Designing a minibinder against a phage protein

The target is a phage protein from bacteria, with this sequence: MSILSGVLVTRVTHGYGVSRKSGSPVPYDFAQVEYLAPANNVNKPECNITSWGYEVRQLALRNDAATIKELSDCPKLVAVDLVLEADPSNPTRNVVVAFQATKKPL

The starting binder was: SNLSAEEQAAILERLLEEQIGRFFPGGKITQSTFQDLRERIEELASKKGISASLVTDAMIEFLAEDDQ

Here is the predicted structure of the unmutated complex.
């Protein structure tokens, strides 16, 4: 479990249904959180890029009804902390399981 | 890159059509395969100078489109 601090959630999505755009029916069922995070700087030999502001990021949202309901109610464009867990099916990925009020306002 | 937003969206749509076929001889987009697809499209888009920030919108538009 880890905390992603001080991000601005822009959109929480749960999509399910059948897509026919490809000419064949493609069922889908996914959930995702989009957010703005403080921009990163790059400081390497011969590369120094400073950025001020935010970068767009995405994380999977744990796809169960309770988690989706909680995150759907998350304040948008207000700094929050996202509670993350490792994805059991791919431990190199995190999934959002909750949010909480940020400990330090931006 | 001199690509307009409309050109970038068209490229992303073609990439999605191509990559969904790879994931989908008879399958479905689950939570895990959605994330695999997004990351793959981001990788391919990066090679064409298209921002990763556009990929989720392109995926949602692709899934929402009705006609084949």
């Amino acid at each position: 479990m880890s905390i992603l601090s001080g991000v601005l959630v822009t959109r929480v999505t749960h999509g399910y249904g059948v897509s026919r755009k490809s000419g064949s029916p493609v069922p889908y069922d996914f959930a995702q959180v989009e957010y703005l995070a403080p921009a990163n700087n790059v400081n390497k030999p011969e590369c120094n890029i400073t950025s001020w502001g935010y970068e767009v990021r995405q994380l999977a949202l744990r796809n169960d009804a309770a988690t989706i309901k909680e995150l759907s109610d998350c304040p948008k464009l207000v700094a929050v902390d996202l509670v993350l867990e490792a994805d059991p099916s791919n431990p190199t990925r995190n999934v959002v399981v909750a949010f909480q009020a940020t400990k330090k306002p931006l | 890159s001199n690509l307009s937003a409309e050109e970038q969206a068209a490229i992303l749509e073609r990439l999605l059509e191509e990559q969904i076929g790879r994931f989908f001889p008879g399958g479905k987009i689950t939570q895990s395969t959605f994330q695999d697809l997004r990351e793959r499209i981001e990788e391919l888009a990066s090679k064409k100078g298209i921002s990763a920030s556009l990929v989720t919108d392109a995926m949602i538009e692709f899934l929402a489109e009705d006609d084949q």

All structures and binding outcomes described here came from computation, and none was measured in an experiment.

1. The first variant changed Asp57 to Asn in the binder's third helix and Asp66 to Leu in its tail. Asp57 had formed a salt bridge with target Arg11 while lying near the like-charged target Glu34, and Asp66 had grazed target Arg20. The variant ranked worse than the starting design and was dropped. Asn57 hydrogen-bonded to Arg11, while Leu66 found no lasting partner. Giving up the salt bridge may have cost more than easing the repulsion saved, though either change could be responsible.

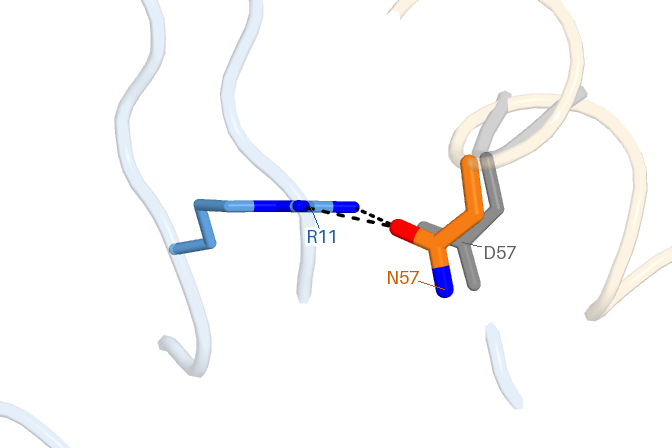
Asp57 to Asn beside target Arg11, with the old side chain gray, the new one orange and the target blue. Throughout, dashed lines are the polar contacts of just the one model drawn; only those that persist from model to model count as bonds in the text.

2. Next came Thr56 to Asn, also in the third helix. The threonine had hydrogen-bonded to Gln32 and rested against Glu34, both on a target strand. This ranked better and became the best design so far. Asn56 hydrogen-bonded to both residues and also lay against target Gln58, while several contacts shifted elsewhere. An amide can donate and accept hydrogen bonds through separate atoms, which probably suited this polar patch.

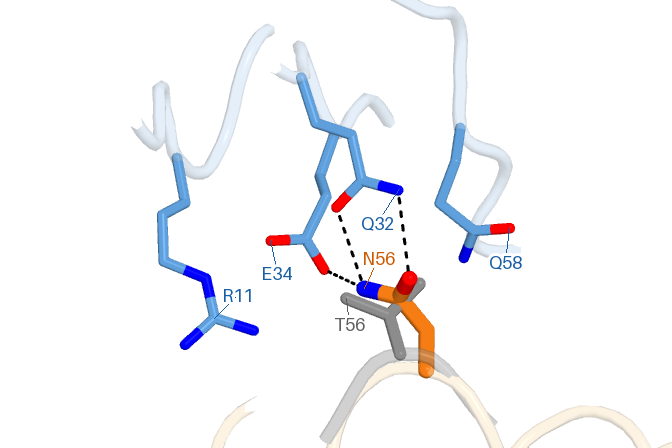
Thr56 to Asn, with target Arg11, Gln32, Glu34 and Gln58.

3. Two changes were made in the loop after the binder's first helix: Phe24 to Trp and Ile29 to Val. Phe24 had only brushed target Val26. Ile29 had nestled against target Val26 and Tyr28, its backbone hydrogen-bonded to those of target Pro27 and Asp29. The pair ranked worse and was set aside. Trp24 made fuller contact with Val26, but Val29 no longer reached it, despite keeping its other contacts. The shorter side chain may have left a hydrophobic gap, although the tryptophan cannot be cleared of blame.

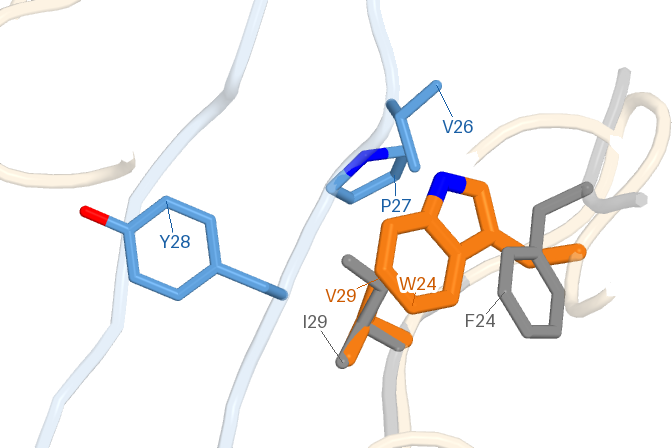
Phe24 to Trp and Ile29 to Val, with target Val26, Pro27 and Tyr28.

4. Ile29 to Leu altered only the loop residue lying against target Val26 and Tyr28. It ranked about level with the best design so far, so isoleucine stayed. Leu29 preserved both contacts and the backbone pairing, though binder Ile20 slipped off target Ser22. The site apparently tolerated different branching in an aliphatic side chain of the same size.

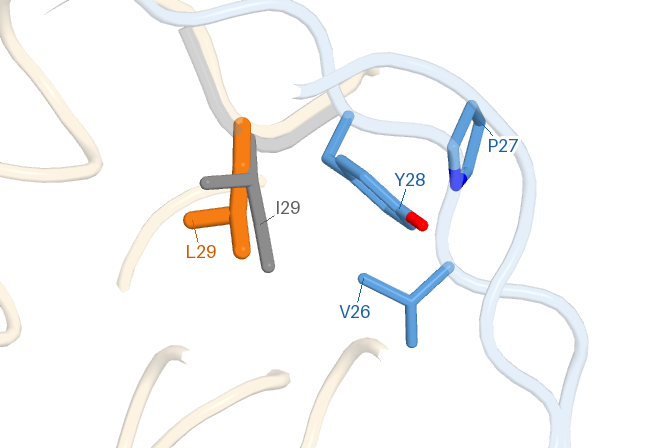
Ile29 to Leu near target Val26, Pro27 and Tyr28.

5. Ile29 to Trp put a large aromatic ring at the same spot, where the binder's backbone paired with target Pro27 and Asp29. This variant ranked worse and was not kept. Trp29 still touched target Tyr28, but lost target Val26 and the backbone bond to Asp29. The salt bridge from binder Glu13 to target Lys21 also disappeared, and a few new contacts formed elsewhere. The ring was probably too bulky to let the two backbones stay aligned.

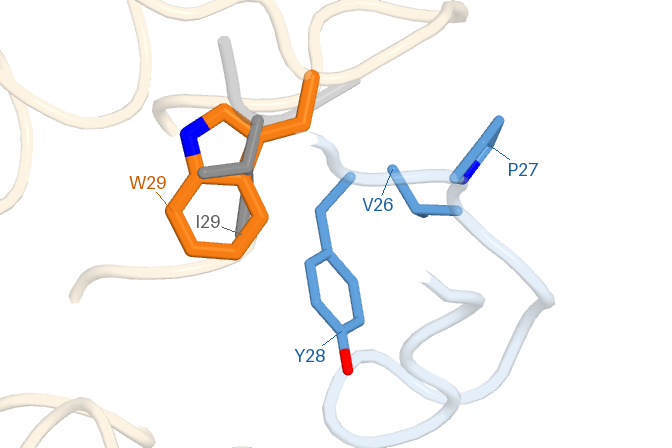
Ile29 to Trp near target Val26, Pro27 and Tyr28.

6. The neighboring loop residue, which had leaned on target Pro27 and Tyr28, was changed from Lys28 to Phe. The ranking hardly moved, and lysine was retained. Phe28 touched only Pro27. This suggests that the positive charge was not essential here and that a ring offered little extra.

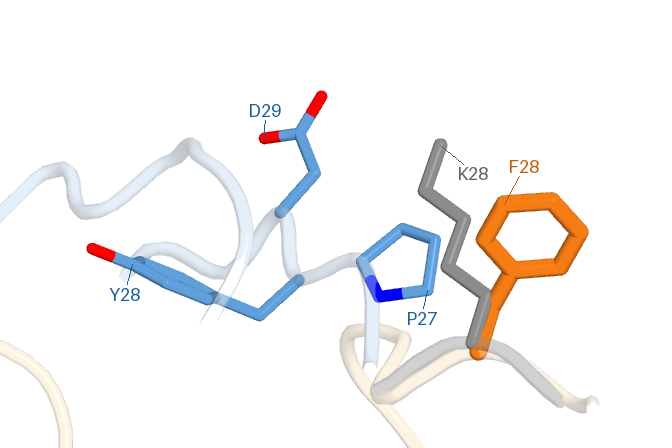
Lys28 to Phe, with target Pro27, Tyr28 and Asp29.

7. Asp36 to Arg reversed a charge in the binder's second helix, where the aspartate had formed a salt bridge with Arg93 in a target loop. The variant ranked far worse and was discarded. No reliable arrangement of the complex emerged, so new contacts could not be assigned. The likely cause was that an attraction to Arg93 had been replaced by repulsion between two arginines.

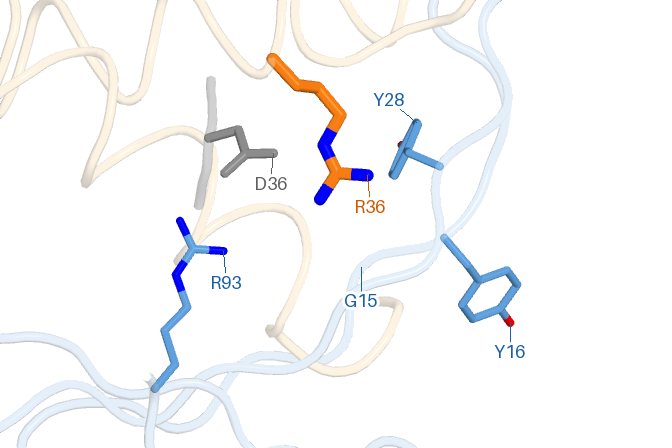
Asp36 to Arg, laid onto the earlier design's pose, with target Gly15, Tyr16, Tyr28 and Arg93.

8. Gln35 to Glu in the second helix was combined with Glu65 to Ser in the third. Gln35 had rested against target Arg93, and Glu65 had formed a salt bridge with target Lys21. Together they ranked better, and both were carried forward. Glu35 stayed against Arg93 without forming a salt bridge, while Ser65 hydrogen-bonded to Lys21. Extra negative charge near Arg93 may have helped, but the contacts do not clearly explain the gain, and neither change was tested alone.

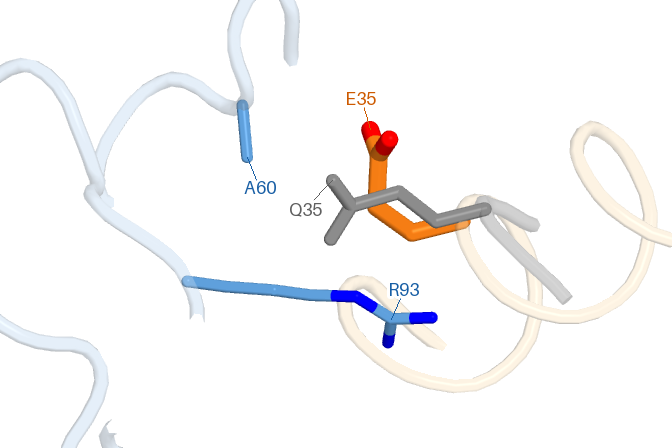
Gln35 to Glu beside target Ala60 and Arg93.

9. This variant paired Glu13 to Lys in the first helix with Phe34 to Tyr in the second. Glu13 had made a salt bridge with target Lys21, and Phe34 had sat against target Phe30. It ranked far worse, so neither change was kept. Tyr34 still met Phe30, but Lys13 had no stable contact, and binder Ile20, Gln31 and Ser32 each lost an interaction. Placing a positive charge near Lys21 is a plausible cause, though the added tyrosine hydroxyl may also have hurt.

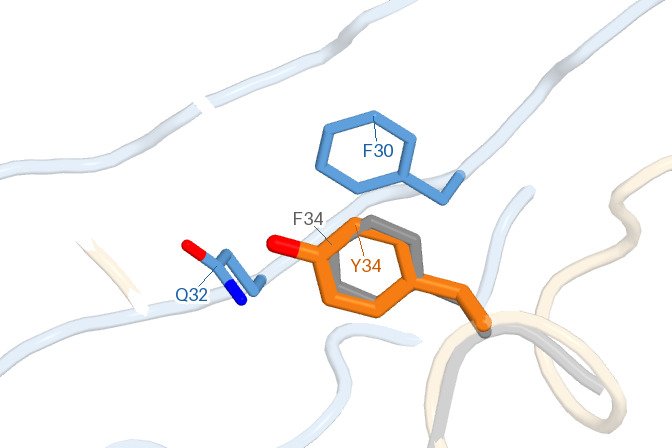
Phe34 to Tyr beside target Phe30 and Gln32.

10. Asp67 to Glu lengthened a residue in the binder's tail that had no consistent contact with the target. The ranking was essentially unchanged, and aspartate remained. Glu67 just skimmed target Lys21. A change that preserved charge at the fringe of the interface presumably had little to act on.

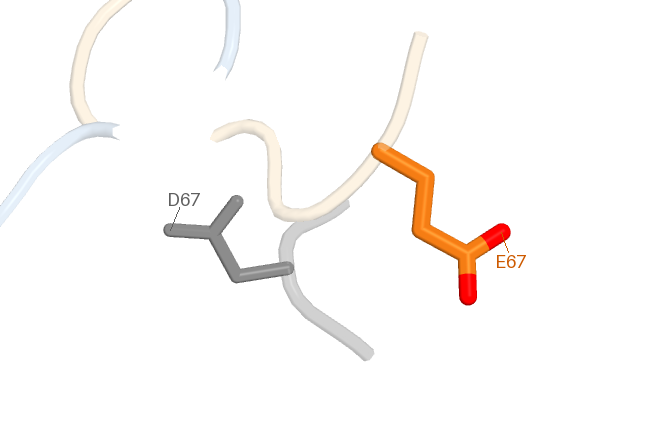
Asp67 to Glu, with the old binder laid onto the new pose and no target residue close enough to draw.

11. Asp36 to Glu and Asp57 to Leu altered the binder's salt-bridge partners for target Arg93 and Arg11, respectively. The result ranked worse, and both aspartates stayed. Each new side chain made only glancing contact with its arginine. Leucine cannot form an ion pair, and glutamate, despite its charge, may have been too long for the geometry at position 36. How the loss divided between them is unknown.

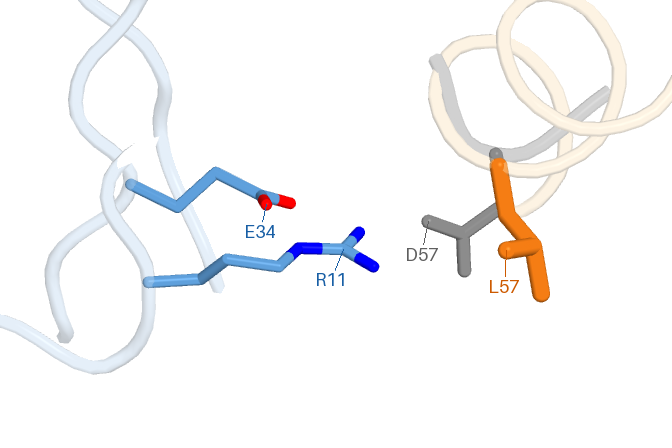
Asp57 to Leu beside target Arg11 and Glu34.

12. Ile20 to Glu replaced a first-helix residue that had lain against target Ser22 and Val26. It ranked far worse than the best design so far and was dropped. Glu20 kept Ser22 but lost Val26, and hydrogen bonds from binder Gln31 to target Leu61 and from binder Ser32 to target Arg93 vanished. A carboxylate is costly to strip of water and was probably a poor neighbor for the valine.

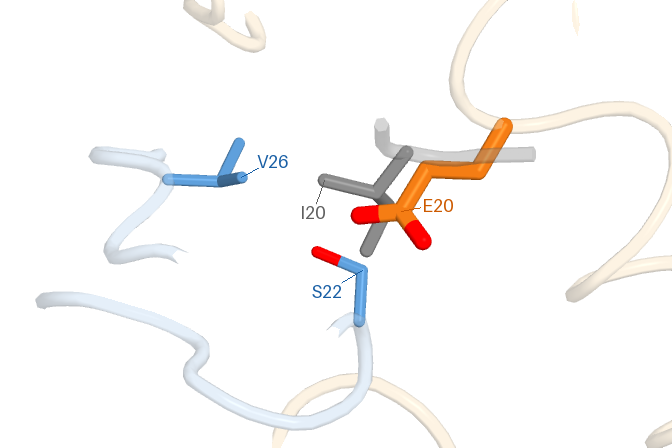
Ile20 to Glu, with target Ser22 and Val26.

13. Glu39 to Asn changed another second-helix acid that had formed a salt bridge with target Arg93. The variant ranked worse, leaving glutamate in place. The shorter, neutral Asn39 made no lasting contact. Binder Glu35 took up a salt bridge with Arg93, but that apparently did not replace what Glu39 had supplied.

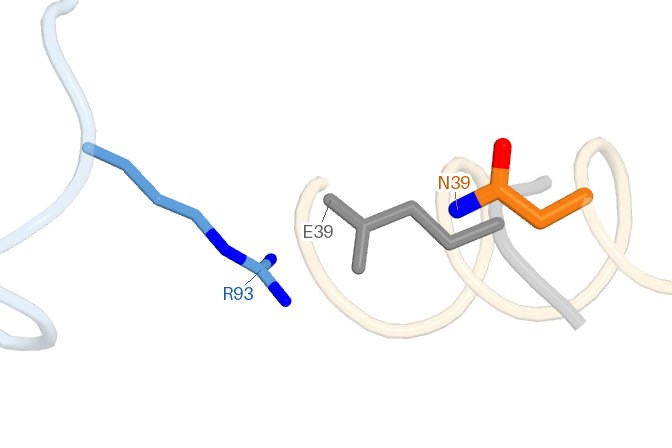
Glu39 to Asn, with target Arg93.

14. Near the start of the second helix came Gln31 to Thr. The glutamine had hydrogen-bonded to the backbones of target Ala31 and Leu61 and touched target Ala31 and Ala60. This ranked far better and became the best design so far. Thr31 gave up the Leu61 bond, kept the Ala31 bond and the Ala60 contact, and added contact with target Phe30. Binder Phe23 also settled against target Val26, and binder Phe24 against target Ser24 and Pro25. Threonine offers a hydroxyl and a methyl in little space, which may have let the whole region seat more snugly.

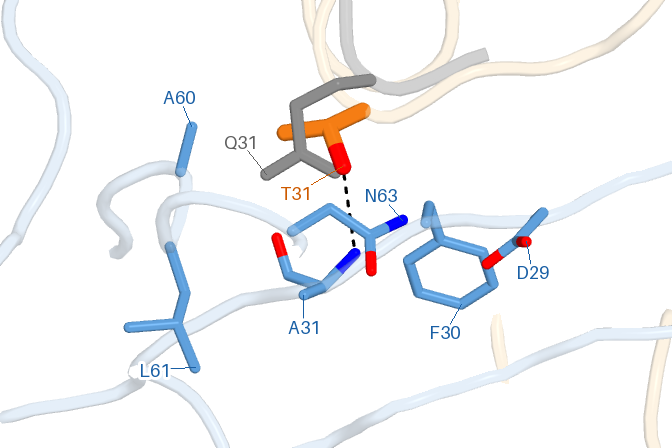
Gln31 to Thr among target Asp29, Phe30, Ala31, Ala60, Leu61 and Asn63.

15. Glu13 to Arg returned to the binder's salt-bridge partner for target Lys21, this time as a lone change. It ranked worse and was not adopted. Arg13 found no steady partner, and the recently gained contacts of binder Phe23 and Phe24 were lost. Taken with the earlier lysine variant, this suggests that an acid here helped hold the first helix against the target's Lys21 loop.

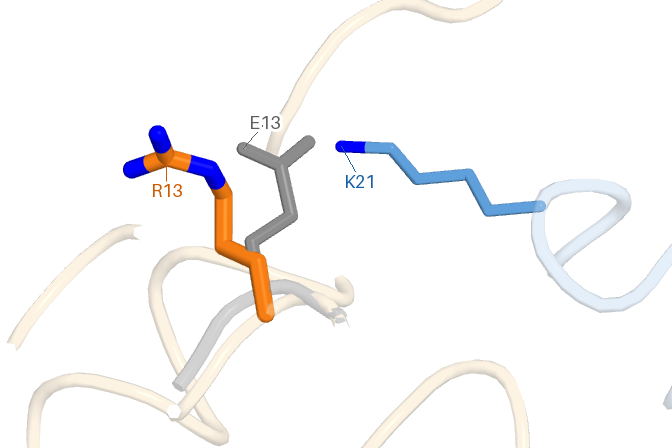
Glu13 to Arg, with target Lys21.

16. Thr31 to Phe replaced the binder residue that had touched target Phe30 and Ala60 and hydrogen-bonded to the backbone of target Ala31. The variant ranked far worse, so threonine stayed. Phe31 lost that bond and the Phe30 contact, lying against target Ala60, Asn63 and Asp87. Binder Phe23 and Phe24 again lost their contacts. The ring has no hydrogen-bonding group to match the hydroxyl, and its bulk probably pushed the surfaces apart.

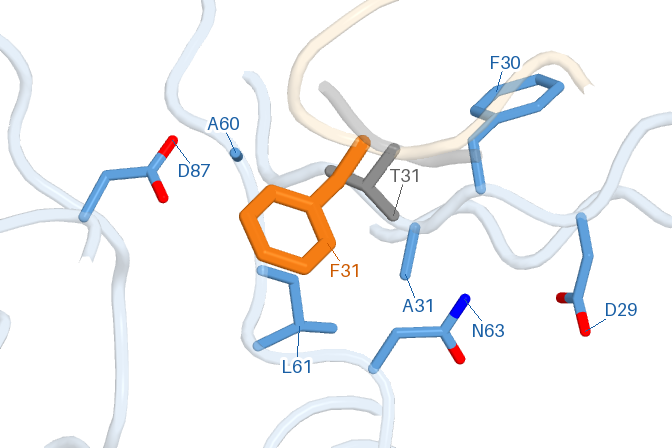
Thr31 to Phe among target Asp29, Phe30, Ala31, Ala60, Leu61, Asn63 and Asp87.

17. Phe24 to Arg in the loop was combined with Glu35 to Trp in the second helix. Phe24 had covered target Ser24 and Pro25, while Glu35 by now rested on target Ala60. The combination ranked worse and was dropped. Arg24 hydrogen-bonded to the Pro25 backbone and touched target Val26, and Trp35 spread across target Gln58, Leu59, Ala60 and Arg93. However, binder Ser32, Arg38 and Ser65 lost their hydrogen bonds to target Arg93, Gln58 and Lys21, respectively. Those losses may have outweighed the broader contact, though neither change can be singled out.

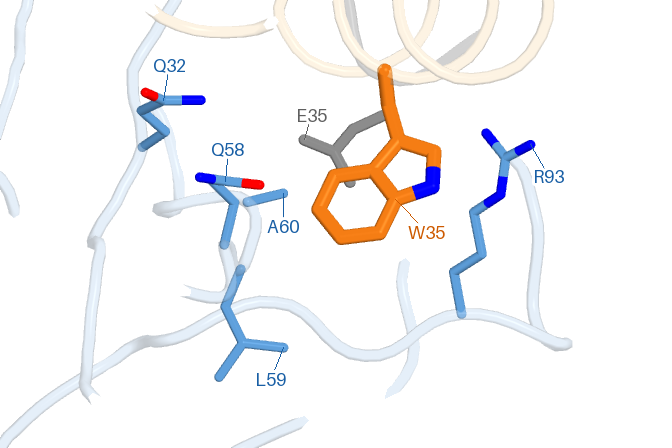
Glu35 to Trp, with target Gln32, Gln58, Leu59, Ala60 and Arg93.

The best design overall was variant 14, which carried Gln31 to Thr, Gln35 to Glu, Thr56 to Asn and Glu65 to Ser. It ranked far better than the starting binder, and its interface was predicted with confidence.

Its sequence was: SNLSAEEQAAILERLLEEQIGRFFPGGKITTSTFEDLRERIEELASKKGISASLVNDAMIEFLASDDQ

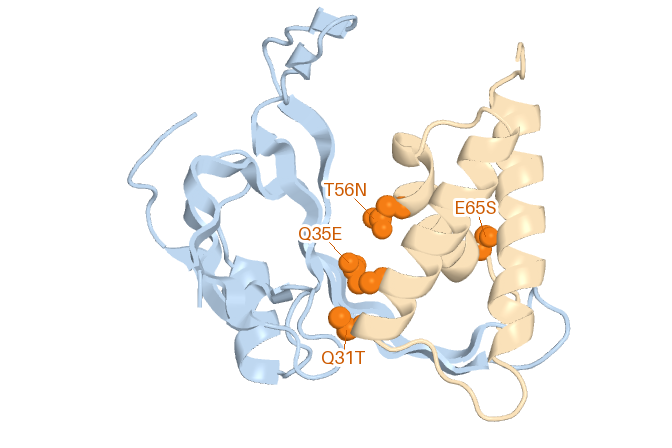
The whole final complex, with the target pale blue, the binder pale orange and side chains that differ from the start as orange spheres.

For this target, the predictions favor a compact hydrogen-bonding residue at binder position 31, where threonine reached the backbone of target Ala31 beside target Phe30 and Ala60. They also favor isoleucine or leucine at position 29, with its backbone paired to target Pro27 and Asp29. Binder Ile20, Phe23, Phe24, Phe34 and Leu63 completed the hydrophobic cover over target Pro25, Val26, Tyr28 and Phe30, although of these only Ile20 was tested alone. At position 56, asparagine suited target Gln32 and Glu34 better than threonine did.

Around that center, the predictions favor acids facing the target's basic residues: binder Asp36 and Glu39 for Arg93, binder Glu13 for Lys21 and, less certainly, binder Asp57 for Arg11. Binder Glu35 and Ser65 were supported only as a pair. The changes to avoid, by these predictions, are reversing or removing the salt-bridging charges, placing an acid at position 20, and crowding position 29 or 31 with a large ring.